The nanobody covers a face of its target where helices, strands and a proline-containing loop come together. The face offers two kinds of chemistry side by side: greasy patches made by aliphatic side chains, and a generous scatter of arginines. The target is a ferrous iron transporter FeoA-like domain-containing protein from Chloroflexota, and the sequence used may be one domain of it. Both the structures and the effects of the mutations were worked out computationally, by scoring modelled interfaces; nothing was measured at the bench.

Target sequence: MTLLNAPQDTWLKVIALEGGRNLRARLTQYGLFEGDSVRVVRAAPLRGPLIIEVNGREIALGRRVADKIVVEAKDATGADRPTQ

Starting nanobody sequence: DVQLVESGGGLVHPGGSLRLSCAASGRTSSIYAMGWFRQAPGKDREFVAAIRWRDGSTYYADSVQGRFTISRDNDKNSVYLQMNSLKPEDTAVYYCAALVRVSATSSEIFDLYWGRGTQVTVSS

This is the structural model for those sequences.
């Protein structure tokens, strides 16, 4: 699934960045890497940019960018990651 | 960078009205959207309303639709939240937020800025 389709308020693992070399480079510059844990903040029921938590920081991603970030659910356990 | 200053919070009886203001300063030419979030004690921060800077499109949480109106003043780089028919469940700290493009080339990656918050209390 992609970050755009992922459940909110659930820790997810980034498994791929599909938007090409330029998008991957920009996301990496803003601190989003394959293997990172991310959480979509429960704040956006509307069609605006998504607010995500990653590496103890909040950033916002446009919906097109979010749809290029492949994630897998951690089944809402969150136990594989240290407290933020 | 962008700085956000909220005002207009206070105490009001159920059914009353308040108008919140948020003024933005600093790198305001790169603002993509501004809006309001709120957080009640012991609860998660939740989205309230937003306005997109380019075309003035507005968005509301279901819980406030029809009671709250977001607007902007282009000349003052300010947004306003008119809150009508207030209920005790609207009690929270209200935070102004801004999404600011990380580069002039219009990426879909945004910095997120928060104000300090303003208290709104709806009580008898």
């Amino acid at each position: 699934m992609t970050l755009l389709n992922a459940p909110q308020d659930t820790w997810l693992k980034v498994i791929a960045l599909e938007g090409g070399r330029n998008l991957r480079a920009r996301l990496t510059q803003y601190g989003l890497f394959e293997g990172d844990s991310v959480r979509v903040v429960r704040a956006a029921p509307l069609r605006g940019p998504l607010i995500i938590e990653v590496n103890g920081r909040e950033i916002a991603l446009g919906r097109r960018v979010a749809d290029k970030i492949v994630v897998e659910a951690k089944d809402a356990t969150g136990a594989d990651r240290p407290t933020q | 960078d962008v700085q956000l200053v909220e005002s207009g919070g206070g105490l009001v009886h159920p059914g009353g009205s308040l108008r919140l203001s948020c003024a933005a300063s600093g790198r305001t030419s790169s603002i993509y959207a501004m809006g309001w979030f709120r957080q009640a004690p012991g609860k998660d921060r939740e989205f309230v309303a937003a306005i997109r800077w380019r075309d003035g499109s507005t968005y509301y949480a279901d819980s406030v639709q029809g009671r709250f109106t977001i607007s902007r003043d282009n000349d003052k780089n300010s947004v306003y939240l008119q809150m009508n028919s207030l209920k005790p469940e609207d009690t929270a700290v209200y935070y102004c937020a801004a999404l600011v493009r990380v580069s002039a080339t219009s990426s879909e990656i945004f910095d997120l800025y928060w104000g300090r918050g303003t208290q709104v209390t709806v009580s008898s």

Residues are numbered sequentially along each chain, not by an antibody scheme. In the starting model, CDR3 did most of the work. Binder Ile109 sat among target Arg26, Leu27, Tyr30 and Leu61, with binder Val102 also against Tyr30. Binder Phe110 lay on target Pro49 and Ala60 and shared a backbone-backbone hydrogen bond with Ala60. Binder Leu99 covered Pro49, and binder Leu112 covered Ile51. Binder Glu108 paired backbone to backbone with target Gly62, while its side chain hydrogen-bonded to the backbone of Arg64 and Val65. From the framework, binder Arg45 formed a salt bridge with target Glu58, and Trp114 hydrogen-bonded to the same residue.

## Mutant 1: Tyr59 to Ser, Phe110 to Tyr

The first mutant combined Tyr59 to Ser in CDR2 with Phe110 to Tyr in CDR3. The modelled interaction was essentially unchanged, and the starting design remained the parent. Tyr59 had made no lasting contact with the target, and Ser59 only grazed Pro45 and Leu46. Tyr110 kept everything Phe110 had: the packing on Pro49 and Ala60 and the backbone pairing with Ala60. The likely reason for the neutral result is that tyrosine preserves the large aromatic ring that covers this patch.

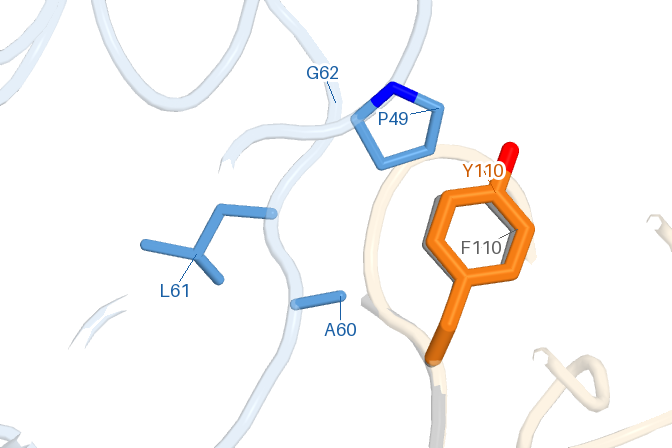
Phe110 to Tyr beside target Pro49, Ala60, Leu61 and Gly62, with the old side chain in gray, the new one in orange and the target's residues in blue. Dashes in these pictures mark polar contacts in a single prediction; the text follows the consensus of the predictions, so the two can differ.

## Mutant 2: Ser103 to Tyr, Leu112 to Trp

Two CDR3 positions changed here, Ser103 to Tyr and Leu112 to Trp. The modelled interaction got weaker, so the parent stayed as it was. Ser103 had no lasting contact to lose, whereas Leu112 had been resting on target Ile51. The model could not place either new side chain reliably, so their contacts cannot be described. One plausible reason is size, since tryptophan is much bulkier than the leucine that had fitted against Ile51, but the two mutations were not separated.

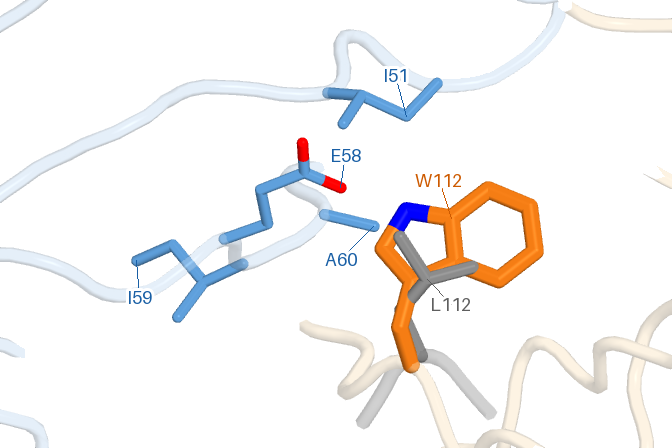
Leu112 to Trp beside target Ile51, Glu58, Ile59 and Ala60.

## Mutant 3: Tyr32 to Trp, Leu112 to Val

This mutant paired Tyr32 to Trp in CDR1 with Leu112 to Val in CDR3. The modelled interaction got stronger, and both mutations were carried into a new parent. Tyr32 had only brushed target Pro49, while Trp32 rested firmly on it. Val112 held on to Ile51 and added Glu58, Ile59 and Ala60. Glu108 lost its side-chain hydrogen bond to the backbone of Val65, evidently a bearable cost. More nonpolar contact probably explains the gain, though how much each mutation contributed is unknown.

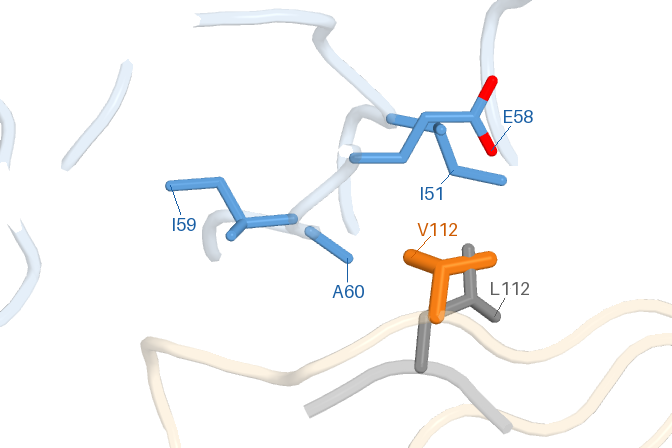
Leu112 to Val beside target Ile51, Glu58, Ile59 and Ala60.

## Mutant 4: Phe110 to Tyr

Phe110 to Tyr was now made alone, on the new parent. It left the modelled interaction about where it was, and the parent was retained. Tyr110 again covered target Pro49 and Ala60 and kept the backbone hydrogen bond with Ala60. Trp114 gave up its packing on Glu58, with no visible penalty overall. As before, the inference is that the large ring matters here and that the added hydroxyl brings neither harm nor profit.

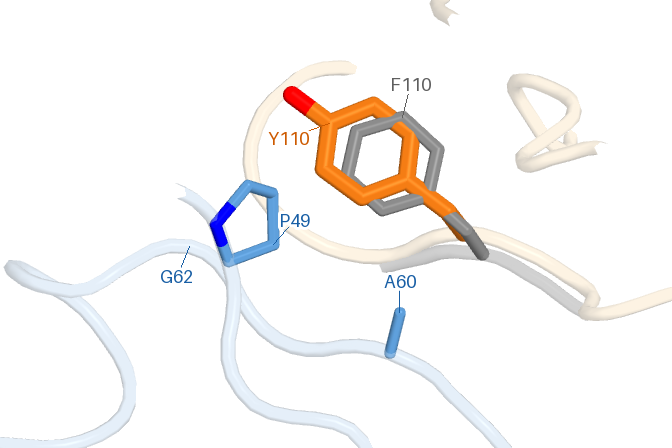
Phe110 to Tyr beside target Pro49, Ala60 and Gly62.

## Mutant 5: Asp111 to Phe

Asp111, near the end of CDR3, was replaced by Phe. There was no real change in the modelled interaction, and the parent was kept. Asp111 had done little more than graze target Arg57. Phe111 made fuller contact with both Arg57 and Tyr30, yet that extra contact bought nothing. The contacts alone do not say why; perhaps giving up a negative charge near an arginine offset the added packing.

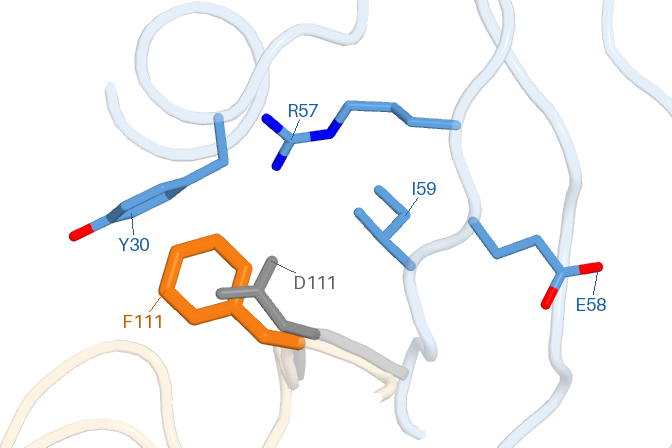
Asp111 to Phe beside target Tyr30, Arg57, Glu58 and Ile59.

## Mutant 6: Leu99 to Trp, Ser106 to Arg

Leu99 to Trp and Ser106 to Arg, both in CDR3, were made together. The modelled interaction became far weaker, and the parent stood. In the parent, Leu99 lay against target Pro49 and Ala60, and Ser106 hydrogen-bonded to Arg26. Neither replacement could be positioned with confidence. Two reasonable suspicions are that tryptophan was too large for the leucine's site and that Arg106 brought positive charge towards Arg26. This mutant cannot tell them apart.

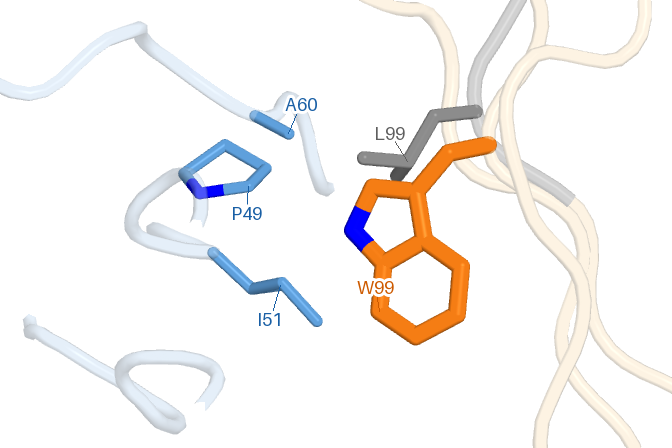
Leu99 to Trp beside target Pro49, Ile51 and Ala60.

## Mutant 7: Val102 to Pro, Ile109 to Thr

Here the CDR3 mutations were Val102 to Pro and Ile109 to Thr. They made the modelled interaction weaker, and the parent was not replaced. Pro102 retained only a trace of Val102's contact with target Tyr30. Thr109 still touched Arg26 but lost Leu27, Tyr30 and Leu61. A new hydrogen bond between Asp111 and Tyr30 did not make up the difference. The loss fits a smaller, more polar side chain serving a greasy site poorly, although Pro102 may share the blame.

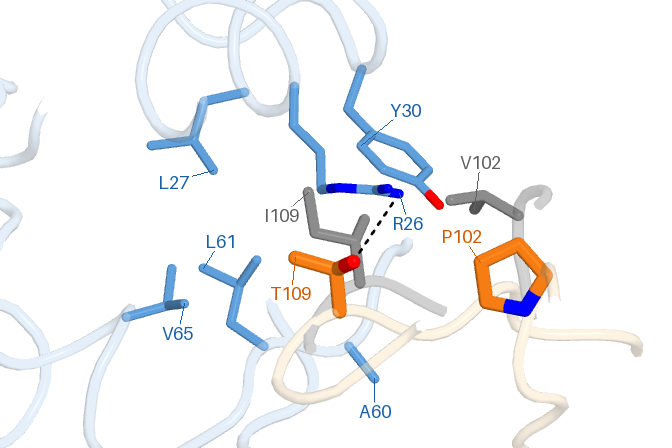
Ile109 to Thr and Val102 to Pro beside target Arg26, Leu27, Tyr30, Ala60, Leu61 and Val65.

## Mutant 8: Ser106 to Asp, Ser107 to Asp

Two neighbouring CDR3 serines, Ser106 and Ser107, both became Asp. The modelled interaction held level, and the parent carried on. Asp106 exchanged the serine's hydrogen bond to target Arg26 for a salt bridge, a natural match of opposite charges. Residue 107 had no lasting target contact before or after. Why the salt bridge brought no benefit is not evident from the contacts; one possibility is that it merely replaced an interaction that was already adequate.

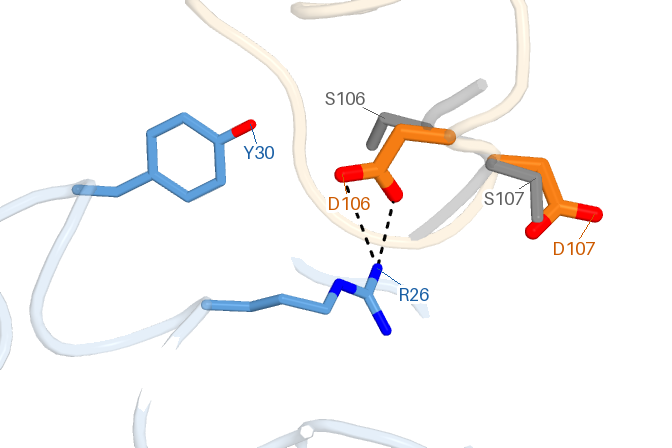
Ser106 to Asp and Ser107 to Asp beside target Arg26 and Tyr30.

## Mutant 9: Tyr59 to Thr, Ser106 to Arg

This mutant joined Tyr59 to Thr in CDR2 with Ser106 to Arg in CDR3. The modelled interaction was again much the same, leaving the parent in place. Thr59 settled on target Pro45, where Tyr59 had only skimmed Leu46. Arg106 kept no more than a light touch on Arg26, as might be expected between like charges. Since Arg106 was tolerated in this pairing, suspicion for the collapse of the earlier Trp99 and Arg106 mutant shifts towards Trp99, without proving it.

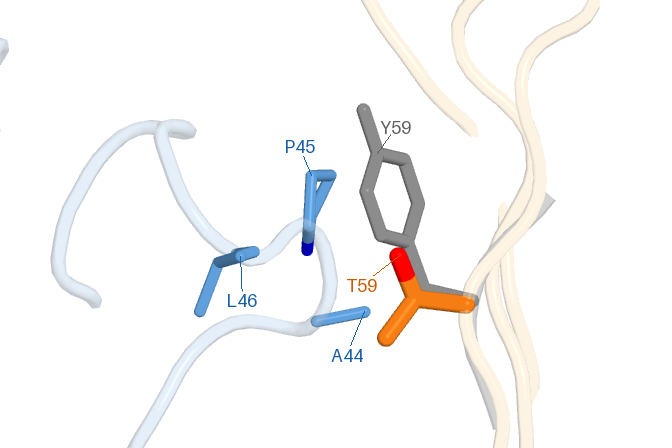
Tyr59 to Thr beside target Ala44, Pro45 and Leu46, with the old binder laid onto the new pose.

## Mutant 10: Glu108 to Asp

Glu108, in CDR3, was shortened to Asp. The modelled interaction neither gained nor lost appreciably, and the parent remained. Asp108 kept the backbone pairing with target Gly62 and the packing on Val65, and it added a salt bridge with Arg26. The inference is that an acidic side chain of either length suits this arginine-rich corner. The contacts do not show why the additional salt bridge failed to help.

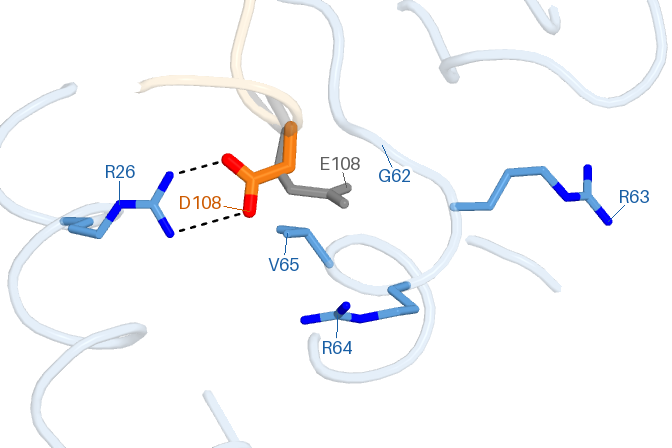
Glu108 to Asp beside target Arg26, Gly62, Arg63, Arg64 and Val65.

## Mutant 11: Val102 to Ile, Ile109 to Glu

Val102 to Ile and Ile109 to Glu were introduced together in CDR3. The modelled interaction weakened, and the parent was kept. Both original side chains had been in contact with target Tyr30, and Ile109 also covered Arg26, Leu27 and Leu61. No trustworthy placement emerged for either replacement. Putting a charged side chain against Leu27 and Leu61 is the likelier cause, because Val102 to Ile is a mild change, but the pair was never split.

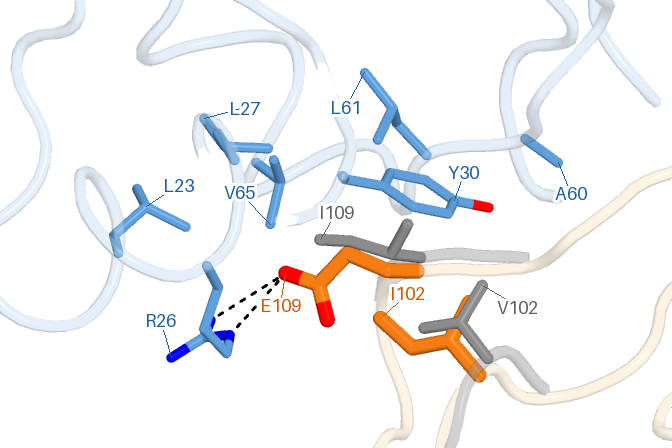
Ile109 to Glu and Val102 to Ile beside target Leu23, Arg26, Leu27, Tyr30, Ala60, Leu61 and Val65.

## Mutant 12: Phe110 to His

Phe110 returned to the test, this time as His and on its own. The modelled interaction became far weaker, so the parent was unchanged. Phe110 had covered target Pro49 and Ala60 while its backbone paired with Ala60; His110 could not be placed reliably. Because Tyr110 had been tolerated twice, polarity by itself is a poor explanation. More probably, histidine's smaller and more polar ring is a weak substitute for a large one on this nonpolar patch.

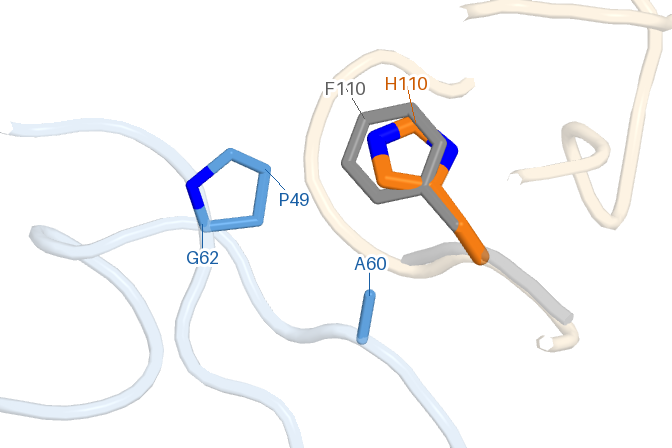
Phe110 to His beside target Pro49, Ala60 and Gly62.

## Mutant 13: Asp111 to Glu

Asp111 was lengthened to Glu, which kept the negative charge. The modelled interaction did not shift noticeably, and the parent was retained. Asp111's faint contact with target Arg57 disappeared, and Glu111 found no lasting partner. With so little contact at stake, a neutral result is unsurprising. Phe111 had also been neutral, so this position appears to carry little of the interface.

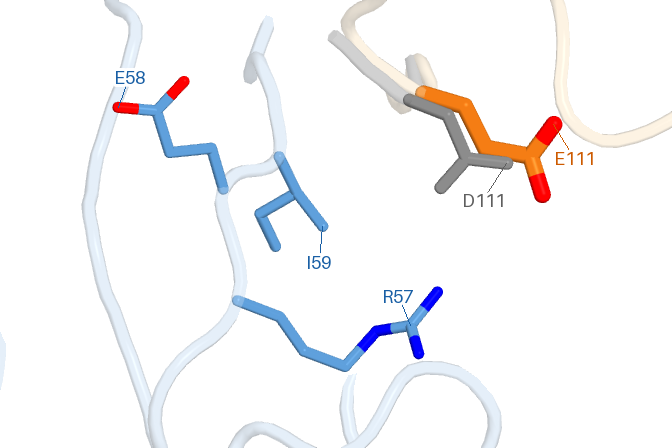
Asp111 to Glu beside target Arg57, Glu58 and Ile59.

## Mutant 14: Ala33 to Glu, Asp111 to Asn

Ala33 to Glu in CDR1 was combined with Asp111 to Asn in CDR3. The modelled interaction became far stronger, and the double mutant was the new parent. Ala33 had made no lasting contact, but Glu33 formed a salt bridge with target Arg42. Asn111 brushed Arg57 just as Asp111 had. The new pairing of opposite charges is therefore the probable source of the gain, though Glu33 was not tested without Asn111.

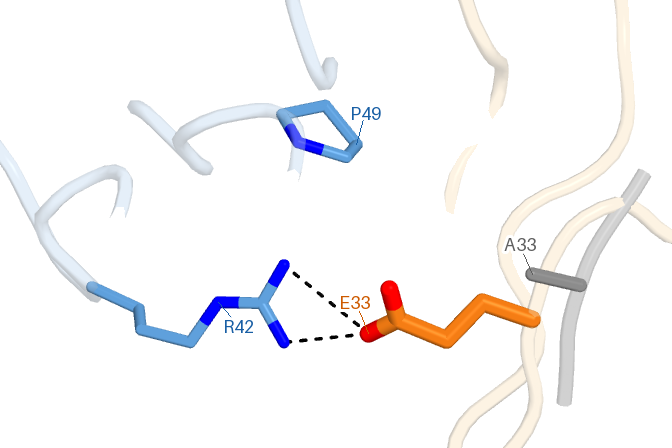
Ala33 to Glu beside target Arg42 and Pro49.

## Mutant 15: Glu33 to Arg, Val112 to Leu

Glu33 was switched to Arg in CDR1, and Val112 went back to Leu in CDR3. The modelled interaction became far weaker, and the parent was kept. What stood to be lost was the salt bridge from Glu33 to target Arg42 and Val112's packing on Glu58, Ile59 and Ala60. Neither new side chain had a dependable position. Arg33 would set like charges against each other at Arg42, and this is the stronger suspect, since the starting design had accommodated Leu112. The mutant does not settle it.

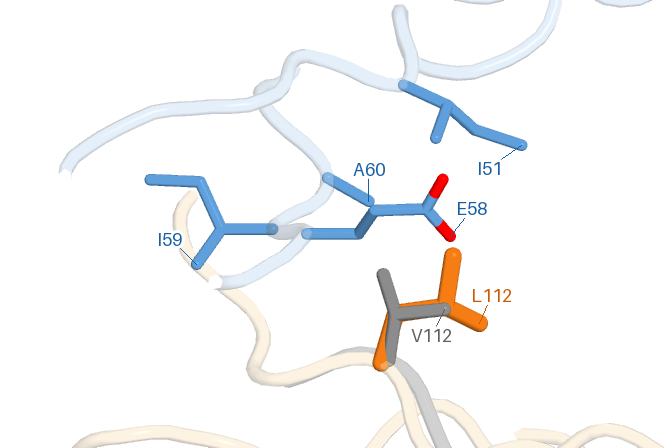
Val112 to Leu beside target Ile51, Glu58, Ile59 and Ala60.

## Mutant 16: Tyr59 to Pro

In CDR2, Tyr59 was changed to Pro as a single mutation. The modelled interaction got stronger, and Pro59 passed into the new parent. Tyr59 had packed on target Leu46 alone; Pro59 reached both Pro45 and Leu46. A compact, nonpolar side chain plausibly suits this nonpolar loop better than a large one bearing a hydroxyl. Here the improvement can be assigned to the one residue that changed.

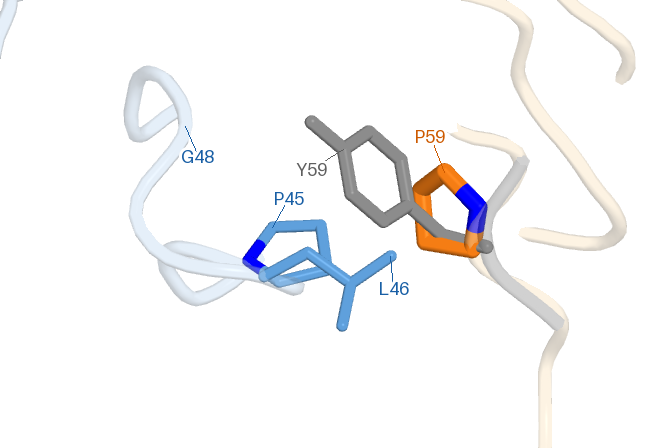
Tyr59 to Pro beside target Pro45, Leu46 and Gly48.

## Mutant 17: Thr58 to Tyr, Glu108 to Lys

Thr58 to Tyr in CDR2 was made alongside Glu108 to Lys in CDR3. The modelled interaction got weaker, and the parent was left alone. Tyr58 lost even Thr58's slight contact with target Leu46. Nearby, Arg52 lost its packing on Leu46 and its side-chain hydrogen bond to that residue's backbone, and Pro59 came off Pro45. Lys108 kept the backbone pairing with Gly62 but moved its packing from Val65 to Gly62. Positive charge near Arg63 and Arg64 may have hurt as well; the two effects cannot be separated.

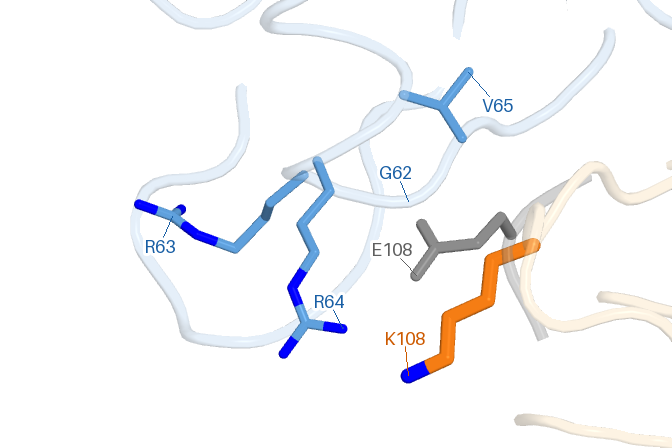
Glu108 to Lys beside target Gly62, Arg63, Arg64 and Val65.

## Mutant 18: Pro59 to Met, Ile109 to Pro

Pro59 to Met in CDR2 was paired with Ile109 to Pro in CDR3. The modelled interaction became far weaker, and the parent was kept. Pro59 had been packing on target Pro45 and Leu46, and Ile109 on Arg26, Tyr30 and Leu61. Neither replacement was placed with confidence. Both are nonpolar, so polarity is not the explanation; proline's different size and shape may fill the isoleucine's site poorly, but Met59 could also have contributed.

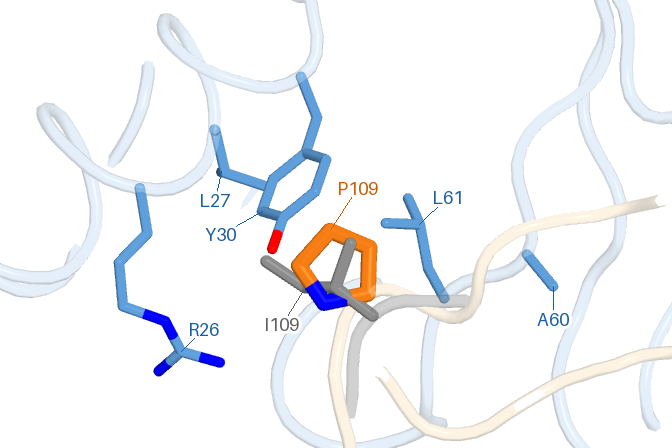
Ile109 to Pro beside target Arg26, Leu27, Tyr30, Ala60 and Leu61.

## The best design

The best design overall was the parent that arose with Pro59. It differs from the starting nanobody by Tyr32 to Trp, Ala33 to Glu, Tyr59 to Pro, Asp111 to Asn and Leu112 to Val. Its modelled interaction is far stronger than that of the start, and its interface is predicted with confidence.

Final nanobody sequence: DVQLVESGGGLVHPGGSLRLSCAASGRTSSIWEMGWFRQAPGKDREFVAAIRWRDGSTPYADSVQGRFTISRDNDKNSVYLQMNSLKPEDTAVYYCAALVRVSATSSEIFNVYWGRGTQVTVSS

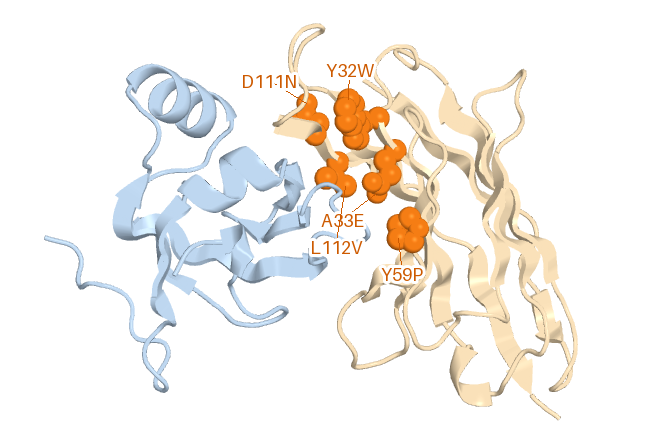
The whole final complex, with the target in pale blue, the binder in pale orange and the side chains that differ from the start as orange spheres.

## What this target wants from a binder

The predictions favor a nonpolar CDR3 core with well-chosen charges around it. Position 110 calls for a large aromatic ring over target Pro49 and Ala60: Phe and Tyr served equally, and His alone was very damaging. Ile109 looks best left in place beside Arg26, Tyr30 and Leu61. Thr, Glu and Pro all coincided with losses, though always with a second mutation. Leu99 and Val102 deserve similar caution, on equally entangled evidence. At 112, Val belonged to a successful pair, while Trp appeared in a weaker one.

The target's arginines favor acidic partners. Glu33 opposite Arg42 accompanied the largest gain, and the mutant carrying Arg33 lost heavily. At 108, Glu and Asp were equivalent, whereas Lys came with a loss. More charge pairing is not automatically better, however, since new salt bridges to Arg26 changed nothing.

Against the loop at Pro45 and Leu46, the compact, nonpolar Pro59 is the clearest single improvement, and Arg52 beside it supports the same loop. Position 111 is permissive and offers little to gain. One untested concern remains in the final model: binder Asp44 lies close to target Asp9, a meeting of like charges that would be a sensible place to look next.